# Substitutions in a minibinder against an Amycolatopsis acyl-CoA thioesterase

## The starting design

The target was an acyl-CoA thioesterase from Amycolatopsis, or possibly one domain of it.

Target sequence: MSRFRYHCMMRWSDLDVRGHVSDTSYLRYLGECRMELIQRLLPRYEALDLARGSVVTRQSMTYLRPLGYRAEPIAVETWVTDMKAAVVRFAYLVRDDAYGYLEGEADLVPVDLRYGTPRRLTENERTHFGAYREATDLSLVASTQNGG

Starting binder, 74 residues: GTTEFTLTPTATVPPDEVLAAIARFMAEAVEELDERKEGSGAKRTVTIEEVEITPDEDGETVEVRVTFVLTLES

Here is the predicted structure of the unmutated complex.
Amino acid sequence: MSRFRYHCMMRWSDLDVRGHVSDTSYLRYLGECRMELIQRLLPRYEALDLARGSVVTRQSMTYLRPLGYRAEPIAVETWVTDMKAAVVRFAYLVRDDAYGYLEGEADLVPVDLRYGTPRRLTENERTHFGAYREATDLSLVASTQNGG
Amino acid sequence: GTTEFTLTPTATVPPDEVLAAIARFMAEAVEELDERKEGSGAKRTVTIEEVEITPDEDGETVEVRVTFVLTLES
């Protein structure tokens, strides 16, 4: 499964009193990852339109392992697990080379800003997000010599 | 064990700030579930059940009311 990977820099203020990344900080990390993906997949105008004209209607997080501060970035991976006429479901994994720290899901609903109501995904949005459900892992392409 | 809660925040904002208000409410709802980080595997879910947007009498703002269902699975 191909995944988009965002390299997330941590700040001391992301930690709770126990020295672990807080729920609201994780929510921010997942949102940053999603925004980077949207900006990569769509032309600039369409990416901005979706970013400003959408809402997360469902957010879930499952904690696998406490994550403490580190200076090096943590990886936030995302991919699309479901897509309907007016909703895209993103899955997430926060990880490093050794461990997974958090699994997440978010349902993103595009909104028609003129009326404040959900709108259907455009054909371009659907095509690009749909390709990420079926995209080949780019590391697999880069290591074709390992197939022998 | 599954525990379920309902939270219904409201705010009065200009119409062009409605989506930002909803995003802020989502973050607050997530924070409401952030009382314990005990044990791996605990799943926390925040879901919008309903959004009500009502224009105020001044015509310059709207009241935004969002009903969340918050679930904690352990």

All structures and changes in binding were computed, and none was measured.

The binder's third strand paired with a target strand: binder Arg44, Val46 and Ile48 made backbone hydrogen bonds to target Met61, Gln59 and Thr57, and binder Gly41, in the preceding loop, bonded to target Tyr63.

The binder's first helix lay alongside. Its Leu19 rested on target Gly53, Val111 and Leu113, its Ile22 on target Val55, and its Met26 on target Val56, Thr57 and Gln59. Binder Val30 and Glu31 reached the target helix carrying Asp23, Thr24 and Leu27. Target Asp23 formed salt bridges with binder Lys37 and Arg44 and sat near the like charge of binder Asp34.

Each mutant was built from the best binder so far, called the parent, and compared with it.

## Thr45Ala and Ile48Leu

Predicted binding after Thr45Ala and Ile48Leu was worse than the parent's, and neither was kept. On the binder strand, Thr45 had touched target Arg58 and Ser60, whereas alanine reached only Ser60. Leu48 retained isoleucine's backbone bond and packing with target Thr57. Both substitutions removed β-branching, which favors strands and may have mattered here.

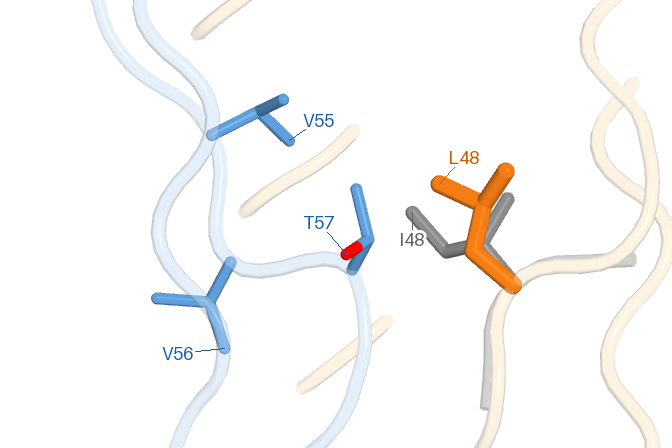
Ile48Leu beside target Val55, Val56 and Thr57, with the old side chain gray, the new one orange and target residues blue. The close-ups each come from a single predicted structure, whose polar contacts are dashed; some don't hold up in repeat predictions, and the text doesn't count them.

## Asp34Glu and Arg44Met

The binder bearing Asp34Glu and Arg44Met was predicted to stick better than the parent. On the helix, the longer Glu34 added packing against target Ser22 and a hydrogen bond to the backbone of target Asp23, despite like charges at target Asp16 and Asp23. Met44 gave up arginine's salt bridge but kept the strand pairing and packed against target Asp23, Met61 and Tyr63. Binder Lys37 and Lys43 also settled against target Tyr63 and Thr62, respectively. Closer packing seemed to outweigh the less favorable charges, and this mutant became the parent.

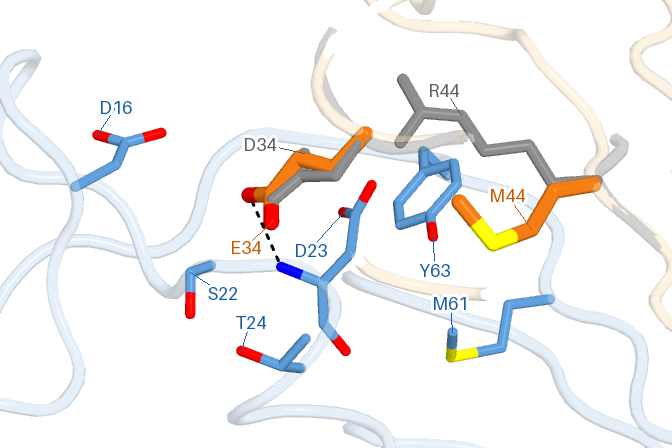
Arg44Met and Asp34Glu with target Asp16, Ser22, Asp23, Met61 and Tyr63.

## Phe5Tyr and Thr45Ile

Introducing Phe5Tyr and Thr45Ile left predicted affinity about the same. Position 5, on the binder's first strand, made no lasting target contact with either ring. Ile45 covered target Arg58 and Ser60 as threonine had, suggesting that the hydroxyl was dispensable. The parent was retained.

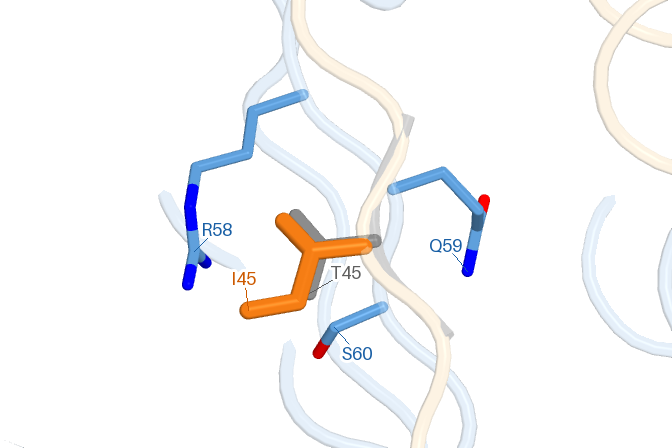
Thr45Ile beside target Arg58, Gln59 and Ser60.

## Glu34Asp, Ala42Tyr and Ile48Gly

With Glu34Asp, Ala42Tyr and Ile48Gly, the modelled hold on the target loosened sharply, and the mutant was dropped. Asp34 lost the contact with target Ser22 and the bond to the target Asp23 backbone. Tyr42 kept the backbone bond that Ala42 made to target Tyr63 in the parent. Gly48 still paired with target Thr57 but had no side chain to pack there, and its flexibility may have weakened the strand.

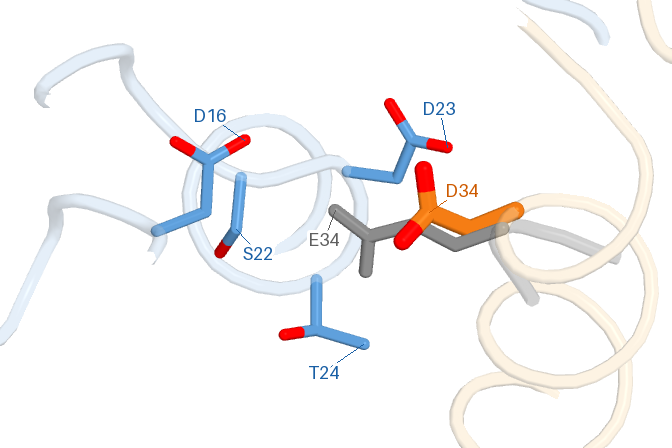
Glu34Asp near target Asp16, Ser22, Asp23 and Thr24.

## Glu31Thr and Val46Glu

Glu31Thr and Val46Glu probably left the binder binding less tightly, according to the prediction. The shorter Thr31 only grazed target Thr24, where glutamate had packed. Glu46 preserved the backbone bond to target Gln59, but binder Glu34, Lys43 and Met44 each lost some packing, hinting at a wider shift in fit. Neither substitution was kept.

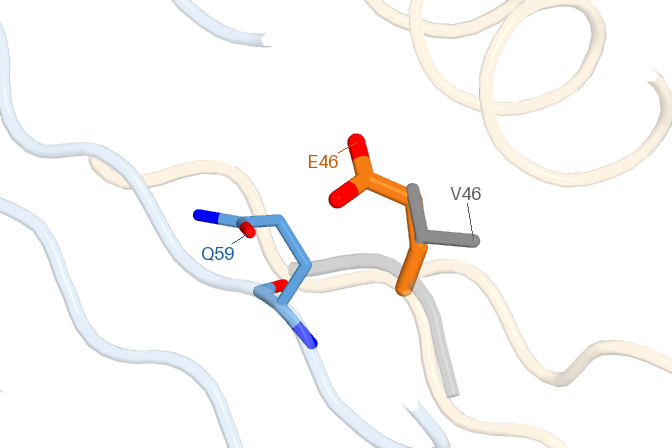
Val46Glu opposite target Gln59.

## Lys43Ile, Val46Tyr and Ile48Val

Lys43Ile, Val46Tyr and Ile48Val were logged next, and predicted affinity worsened greatly. All three lay on the pairing strand, where the original residues had met target Thr62, Gln59 and Thr57, respectively. The mutant could not be placed reliably on the target, so its contacts offered no explanation. It was set aside.

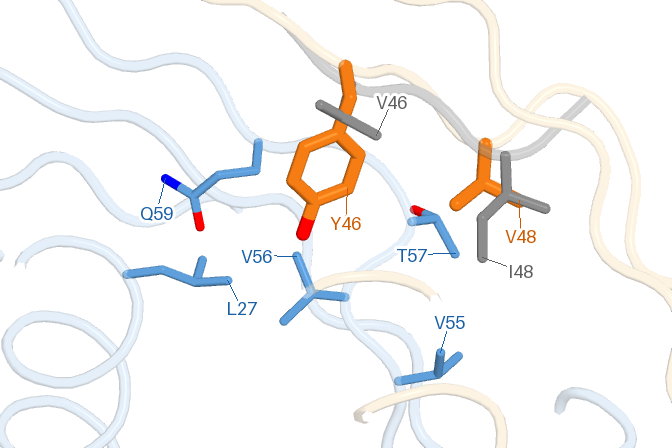
Val46Tyr and Ile48Val with target Leu27, Val55, Val56, Thr57 and Gln59.

## Ala27Glu and Thr45Ile

Computed binding after Ala27Glu and Thr45Ile was on par with the parent's. Binder Ala27 had only brushed target Thr24 and Leu27, while the longer glutamate packed against that leucine. Ile45 again matched threonine's contacts. The added packing brought no evident benefit, and the parent stayed.

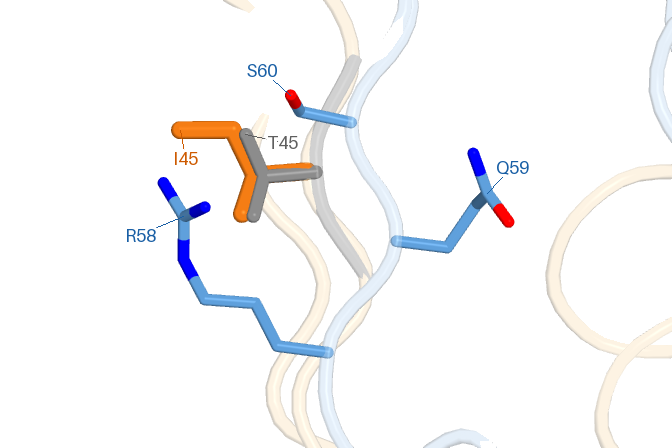
Thr45Ile facing target Arg58, Gln59 and Ser60.

## Ile22Met and Met26Ile

The binder bearing Ile22Met and Met26Ile was expected to stick far worse than the parent. Met22 still touched target Val55. Ile26 kept target Val56 but exchanged target Gln59 for Leu27. Farther away, binder Gly41 and Lys37 both lost contact with target Tyr63. Reshaping this hydrophobic helix face may have changed how the whole binder sat. The pair was discarded.

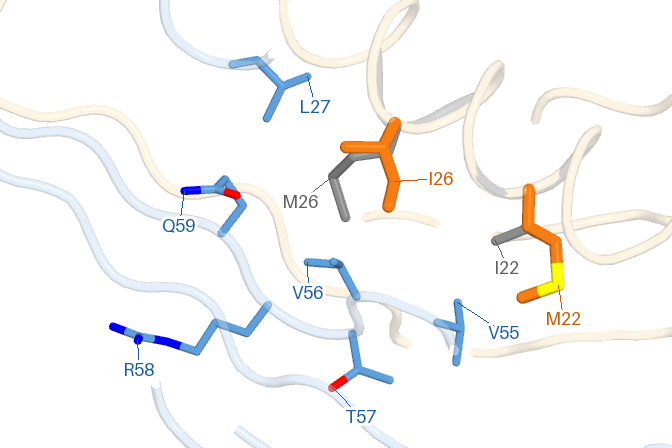
Met26Ile and Ile22Met with target Leu27, Val55, Val56 and Gln59.

## Ala42Asn, Thr45Asn and Ile48Val

Introducing Ala42Asn, Thr45Asn and Ile48Val roughly maintained predicted affinity. Asn42 kept the backbone bond to target Tyr63, Asn45 hydrogen-bonded to target Arg58 in place of packing on it, and Val48 reproduced isoleucine's contacts with target Thr57. Elsewhere, binder Leu19 gained target Leu113, while binder Val30 lost target Met61 and binder Gly41 lost its backbone bond. Gains and losses may have cancelled, and the parent stood.

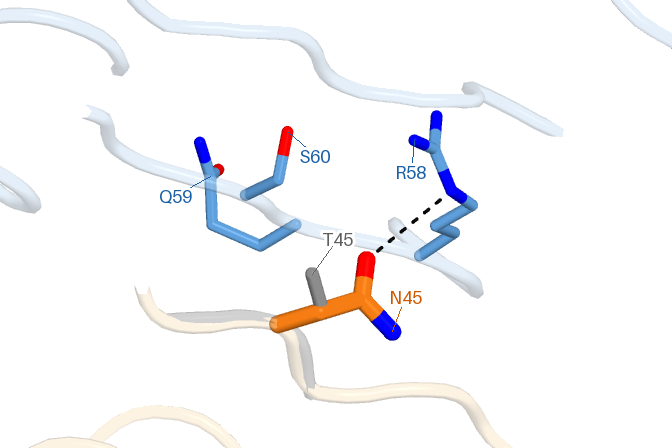
Thr45Asn beside target Arg58, Gln59 and Ser60.

## Ile22Leu and Glu34Lys

With Ile22Leu and Glu34Lys, the predicted hold loosened. Leu22 still packed against target Val55. Lysine might have seemed suited to the nearby acids, but Lys34 scarcely reached target Asp23 and lost glutamate's hydrogen bond and its contact with target Ser22. Binder Val30 and Met44 also lost packing on that target helix. Local fit may have counted for more than charge. Neither substitution was kept.

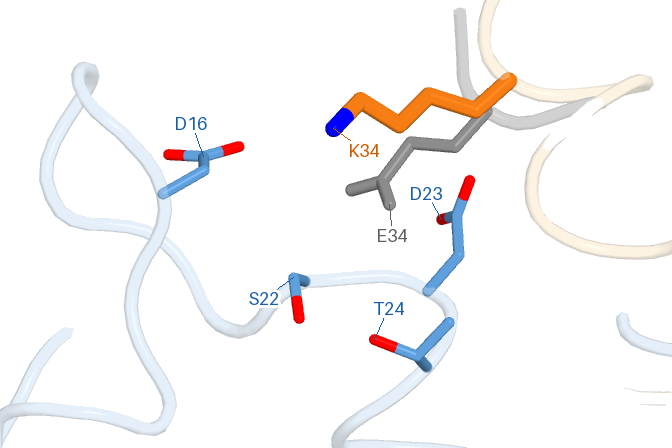
Glu34Lys near target Asp16, Ser22, Asp23 and Thr24.

## Ala42Pro and Thr45Ile

Ala42Pro and Thr45Ile probably left modelled binding just as tight. Pro42 kept the backbone bond to target Tyr63, which proline can accept through its carbonyl, and Ile45 packed as before. Binder Lys37 and Gly41 lost target Tyr63, and binder Lys43 lost target Thr62, suggesting that these contacts were expendable. The parent remained.

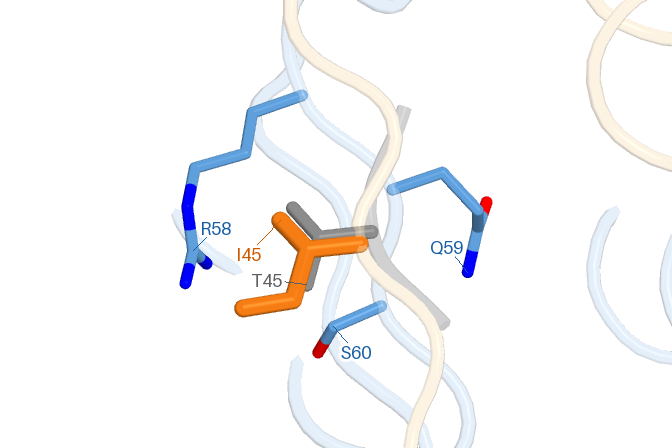
Thr45Ile alongside target Arg58, Gln59 and Ser60.

## Ala42Ile and Ile48Lys

For Ala42Ile with Ile48Lys, predicted affinity worsened markedly. Both backbone bonds survived, and Lys48 still packed against target Thr57, although binder Val30 lost target Thr24 and binder Met44 lost target Asp23. A charge at the formerly hydrophobic position 48 may have been costly, but the contacts did not account for so large a drop. The mutant was dropped.

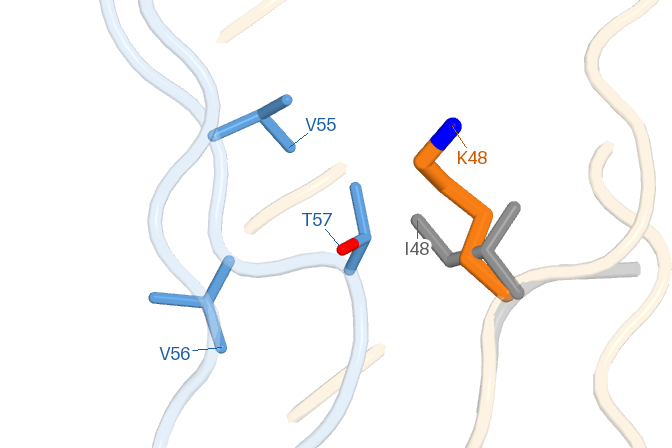
Ile48Lys beside target Val55, Val56 and Thr57.

## Lys37Met and Val46Ala

Predicted binding after Lys37Met and Val46Ala was level with the parent's. In the binder loop, Met37 gave up the salt bridge to target Asp23 but stayed against target Tyr63. Ala46 kept the backbone bond to target Gln59. Neither the salt bridge nor the valine side chain appeared essential. The parent was retained.

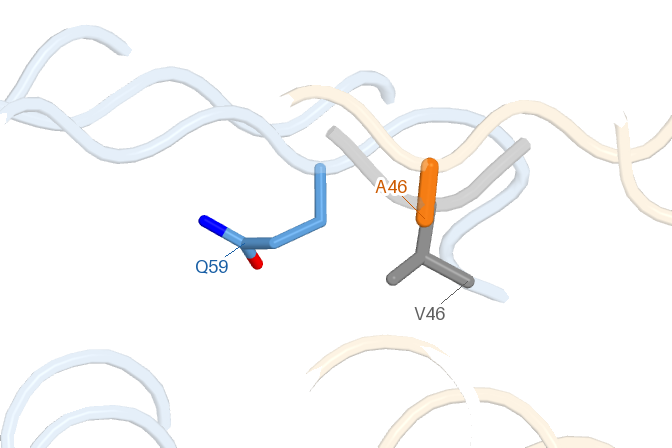
Val46Ala opposite target Gln59.

## Ile22Tyr and Glu34Lys

The binder bearing Ile22Tyr and Glu34Lys was predicted to stick far worse than the parent and was discarded. Lys34 again made only glancing contact with target Asp23. Tyr22 touched target Val55, but binder Val30 lost target Thr24 and Leu27. This mutant differed from the earlier Lys34 mutant only at position 22, so tyrosine fared worse there than leucine, perhaps because its bulk displaced the helix.

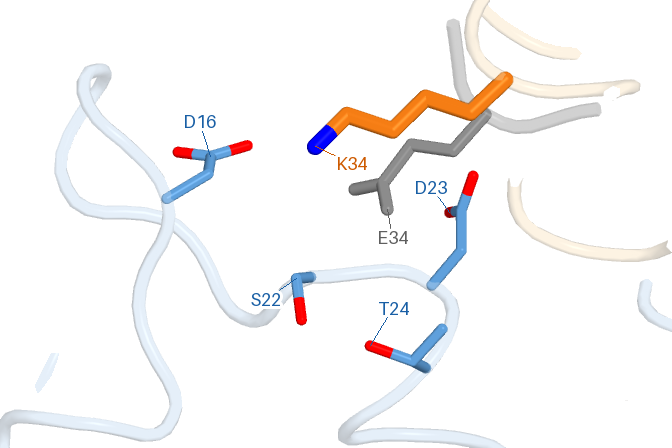
Glu34Lys with target Asp16, Ser22, Asp23 and Thr24.

## Met26Gly and Val46Tyr

Introducing Met26Gly and Val46Tyr kept computed affinity about level. Gly26 gave up methionine's packing on target Val56 and Gln59, while Tyr46 added packing on Gln59 to its backbone bond. The ring may have filled space vacated by methionine, so this did not show Met26 to be dispensable on its own. The parent stayed.

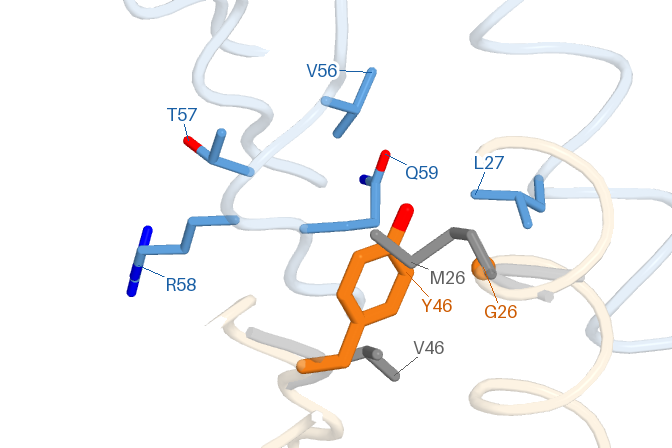
Val46Tyr and Met26Gly with target Leu27, Val56, Thr57 and Gln59.

## Leu19Trp, Glu34Gln and Gly41Asp

With Leu19Trp, Glu34Gln and Gly41Asp, the predicted hold loosened greatly. Trp19 kept target Val111 but left Gly53 for Val55 and Gly116. Gln34 retained the bond to the target Asp23 backbone but lost target Ser22. Both Asp41 and binder Ala42 lacked their former backbone bonds to target Tyr63. Disturbing both ends of the interface may explain the large loss, and none of the three was kept.

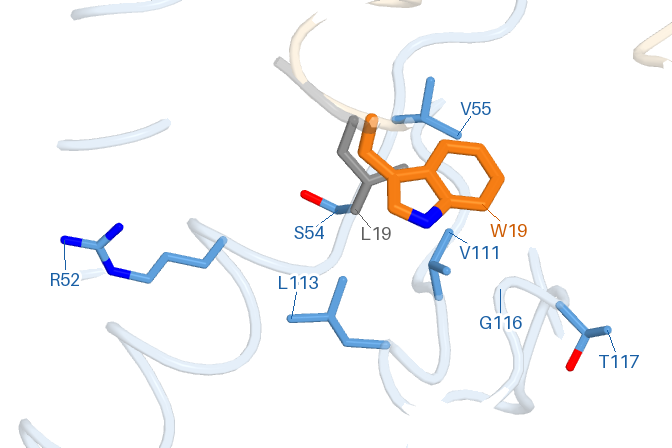
Leu19Trp among target Arg52, Val55, Val111, Leu113 and Gly116.

## Leu19Asn, Glu31Asp and Lys37Glu

Leu19Asn, Glu31Asp and Lys37Glu probably left modelled binding less tight. Asn19 bonded to the backbone of target Arg52 and touched target Val55, but abandoned leucine's packing on target Gly53 and Val111. Asp31 hardly reached target Thr24. Glu37 replaced the salt bridge to target Asp23 with a like charge and lost target Tyr63. Any of these could have contributed, and the parent stood.

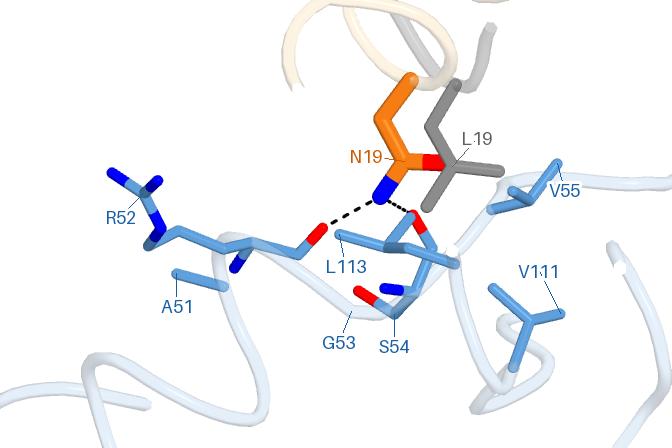
Leu19Asn near target Arg52, Gly53, Val55 and Val111.

## Glu34Ser, Ala42Gln and Met44Phe

Glu34Ser, Ala42Gln and Met44Phe were logged together, and predicted affinity worsened. Ser34 hydrogen-bonded to target Asp23 but did not reach target Ser22. Gln42 lost the backbone bond to target Tyr63. Phe44 packed on target Met61 and Tyr63 but lost Asp23, perhaps because a rigid ring adapts less readily than methionine. The mutant was set aside.

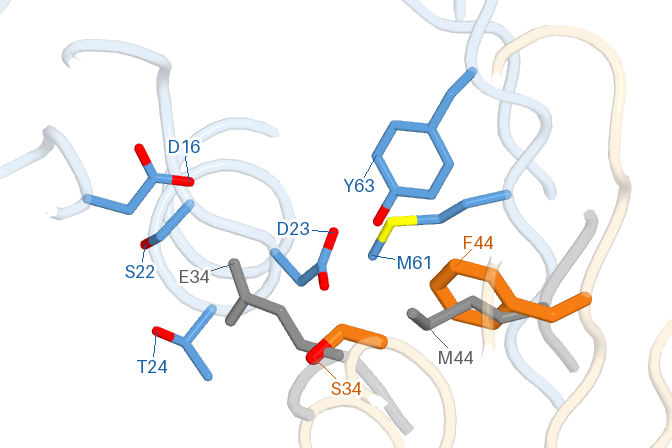
Met44Phe and Glu34Ser with target Ser22, Asp23, Met61 and Tyr63.

## Phe5Tyr, Gly41Thr and Ala42Lys

Predicted binding after Phe5Tyr, Gly41Thr and Ala42Lys was better than the parent's, and all three were carried forward. Tyr5 made no lasting target contact. Thr41 lost glycine's backbone bond to target Tyr63, Lys42 kept alanine's, and binder Val30 lost target Met61. These changes did not explain the gain, and no single substitution could be credited.

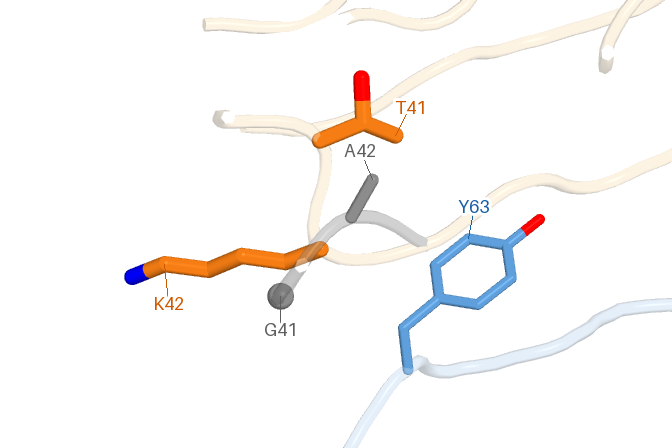
Ala42Lys and Gly41Thr beside target Tyr63.

## The final design

The best design carried Phe5Tyr, Asp34Glu, Gly41Thr, Ala42Lys and Arg44Met. It was predicted to bind far better than the start, with a confidently modelled interface in which binder Lys37 also hydrogen-bonded to target Tyr63.

Final sequence: GTTEYTLTPTATVPPDEVLAAIARFMAEAVEELEERKEGSTKKMTVTIEEVEITPDEDGETVEVRVTFVLTLES

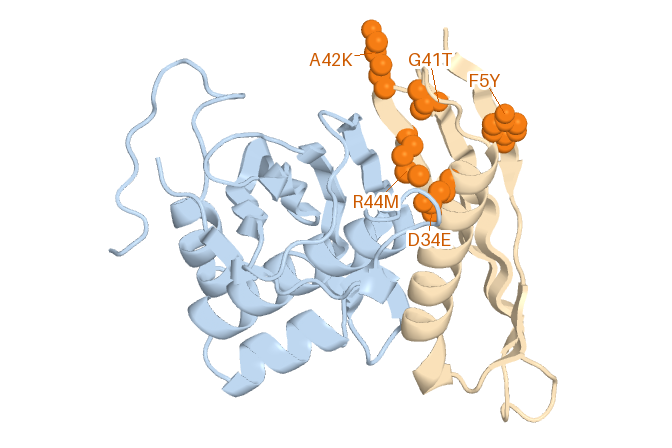
The final complex, with the target pale blue, the binder pale orange and side chains that differ from the start as orange spheres.

## What this target wants from a binder

The predictions favored a strand whose positions 42, 44, 46 and 48 paired with target Tyr63, Met61, Gln59 and Thr57. They preferred a flexible hydrophobic methionine at 44 and a β-branched hydrophobic residue, isoleucine or valine, at 48. Position 45 accepted threonine, isoleucine or asparagine, all of which reached target Arg58, and position 42 accepted varied side chains.

On the helix, they favored aliphatic Leu19 and Ile22 against target Val111 and Val55, Met26 against target Val56 and Gln59, and Val30 on the target helix. Glutamate at 31 reached target Thr24, and glutamate at 34 fitted target Ser22 and the Asp23 backbone despite the nearby negative charges.

Substitutions were always tested in combination, so individual preferences remain inferences. With that caution, the predictions argued against aromatic bulk at 19 or 22, shorter side chains at 31, replacing Glu34 even with a positive charge, an acid at 37 or 46, and glycine, lysine or leucine at 48.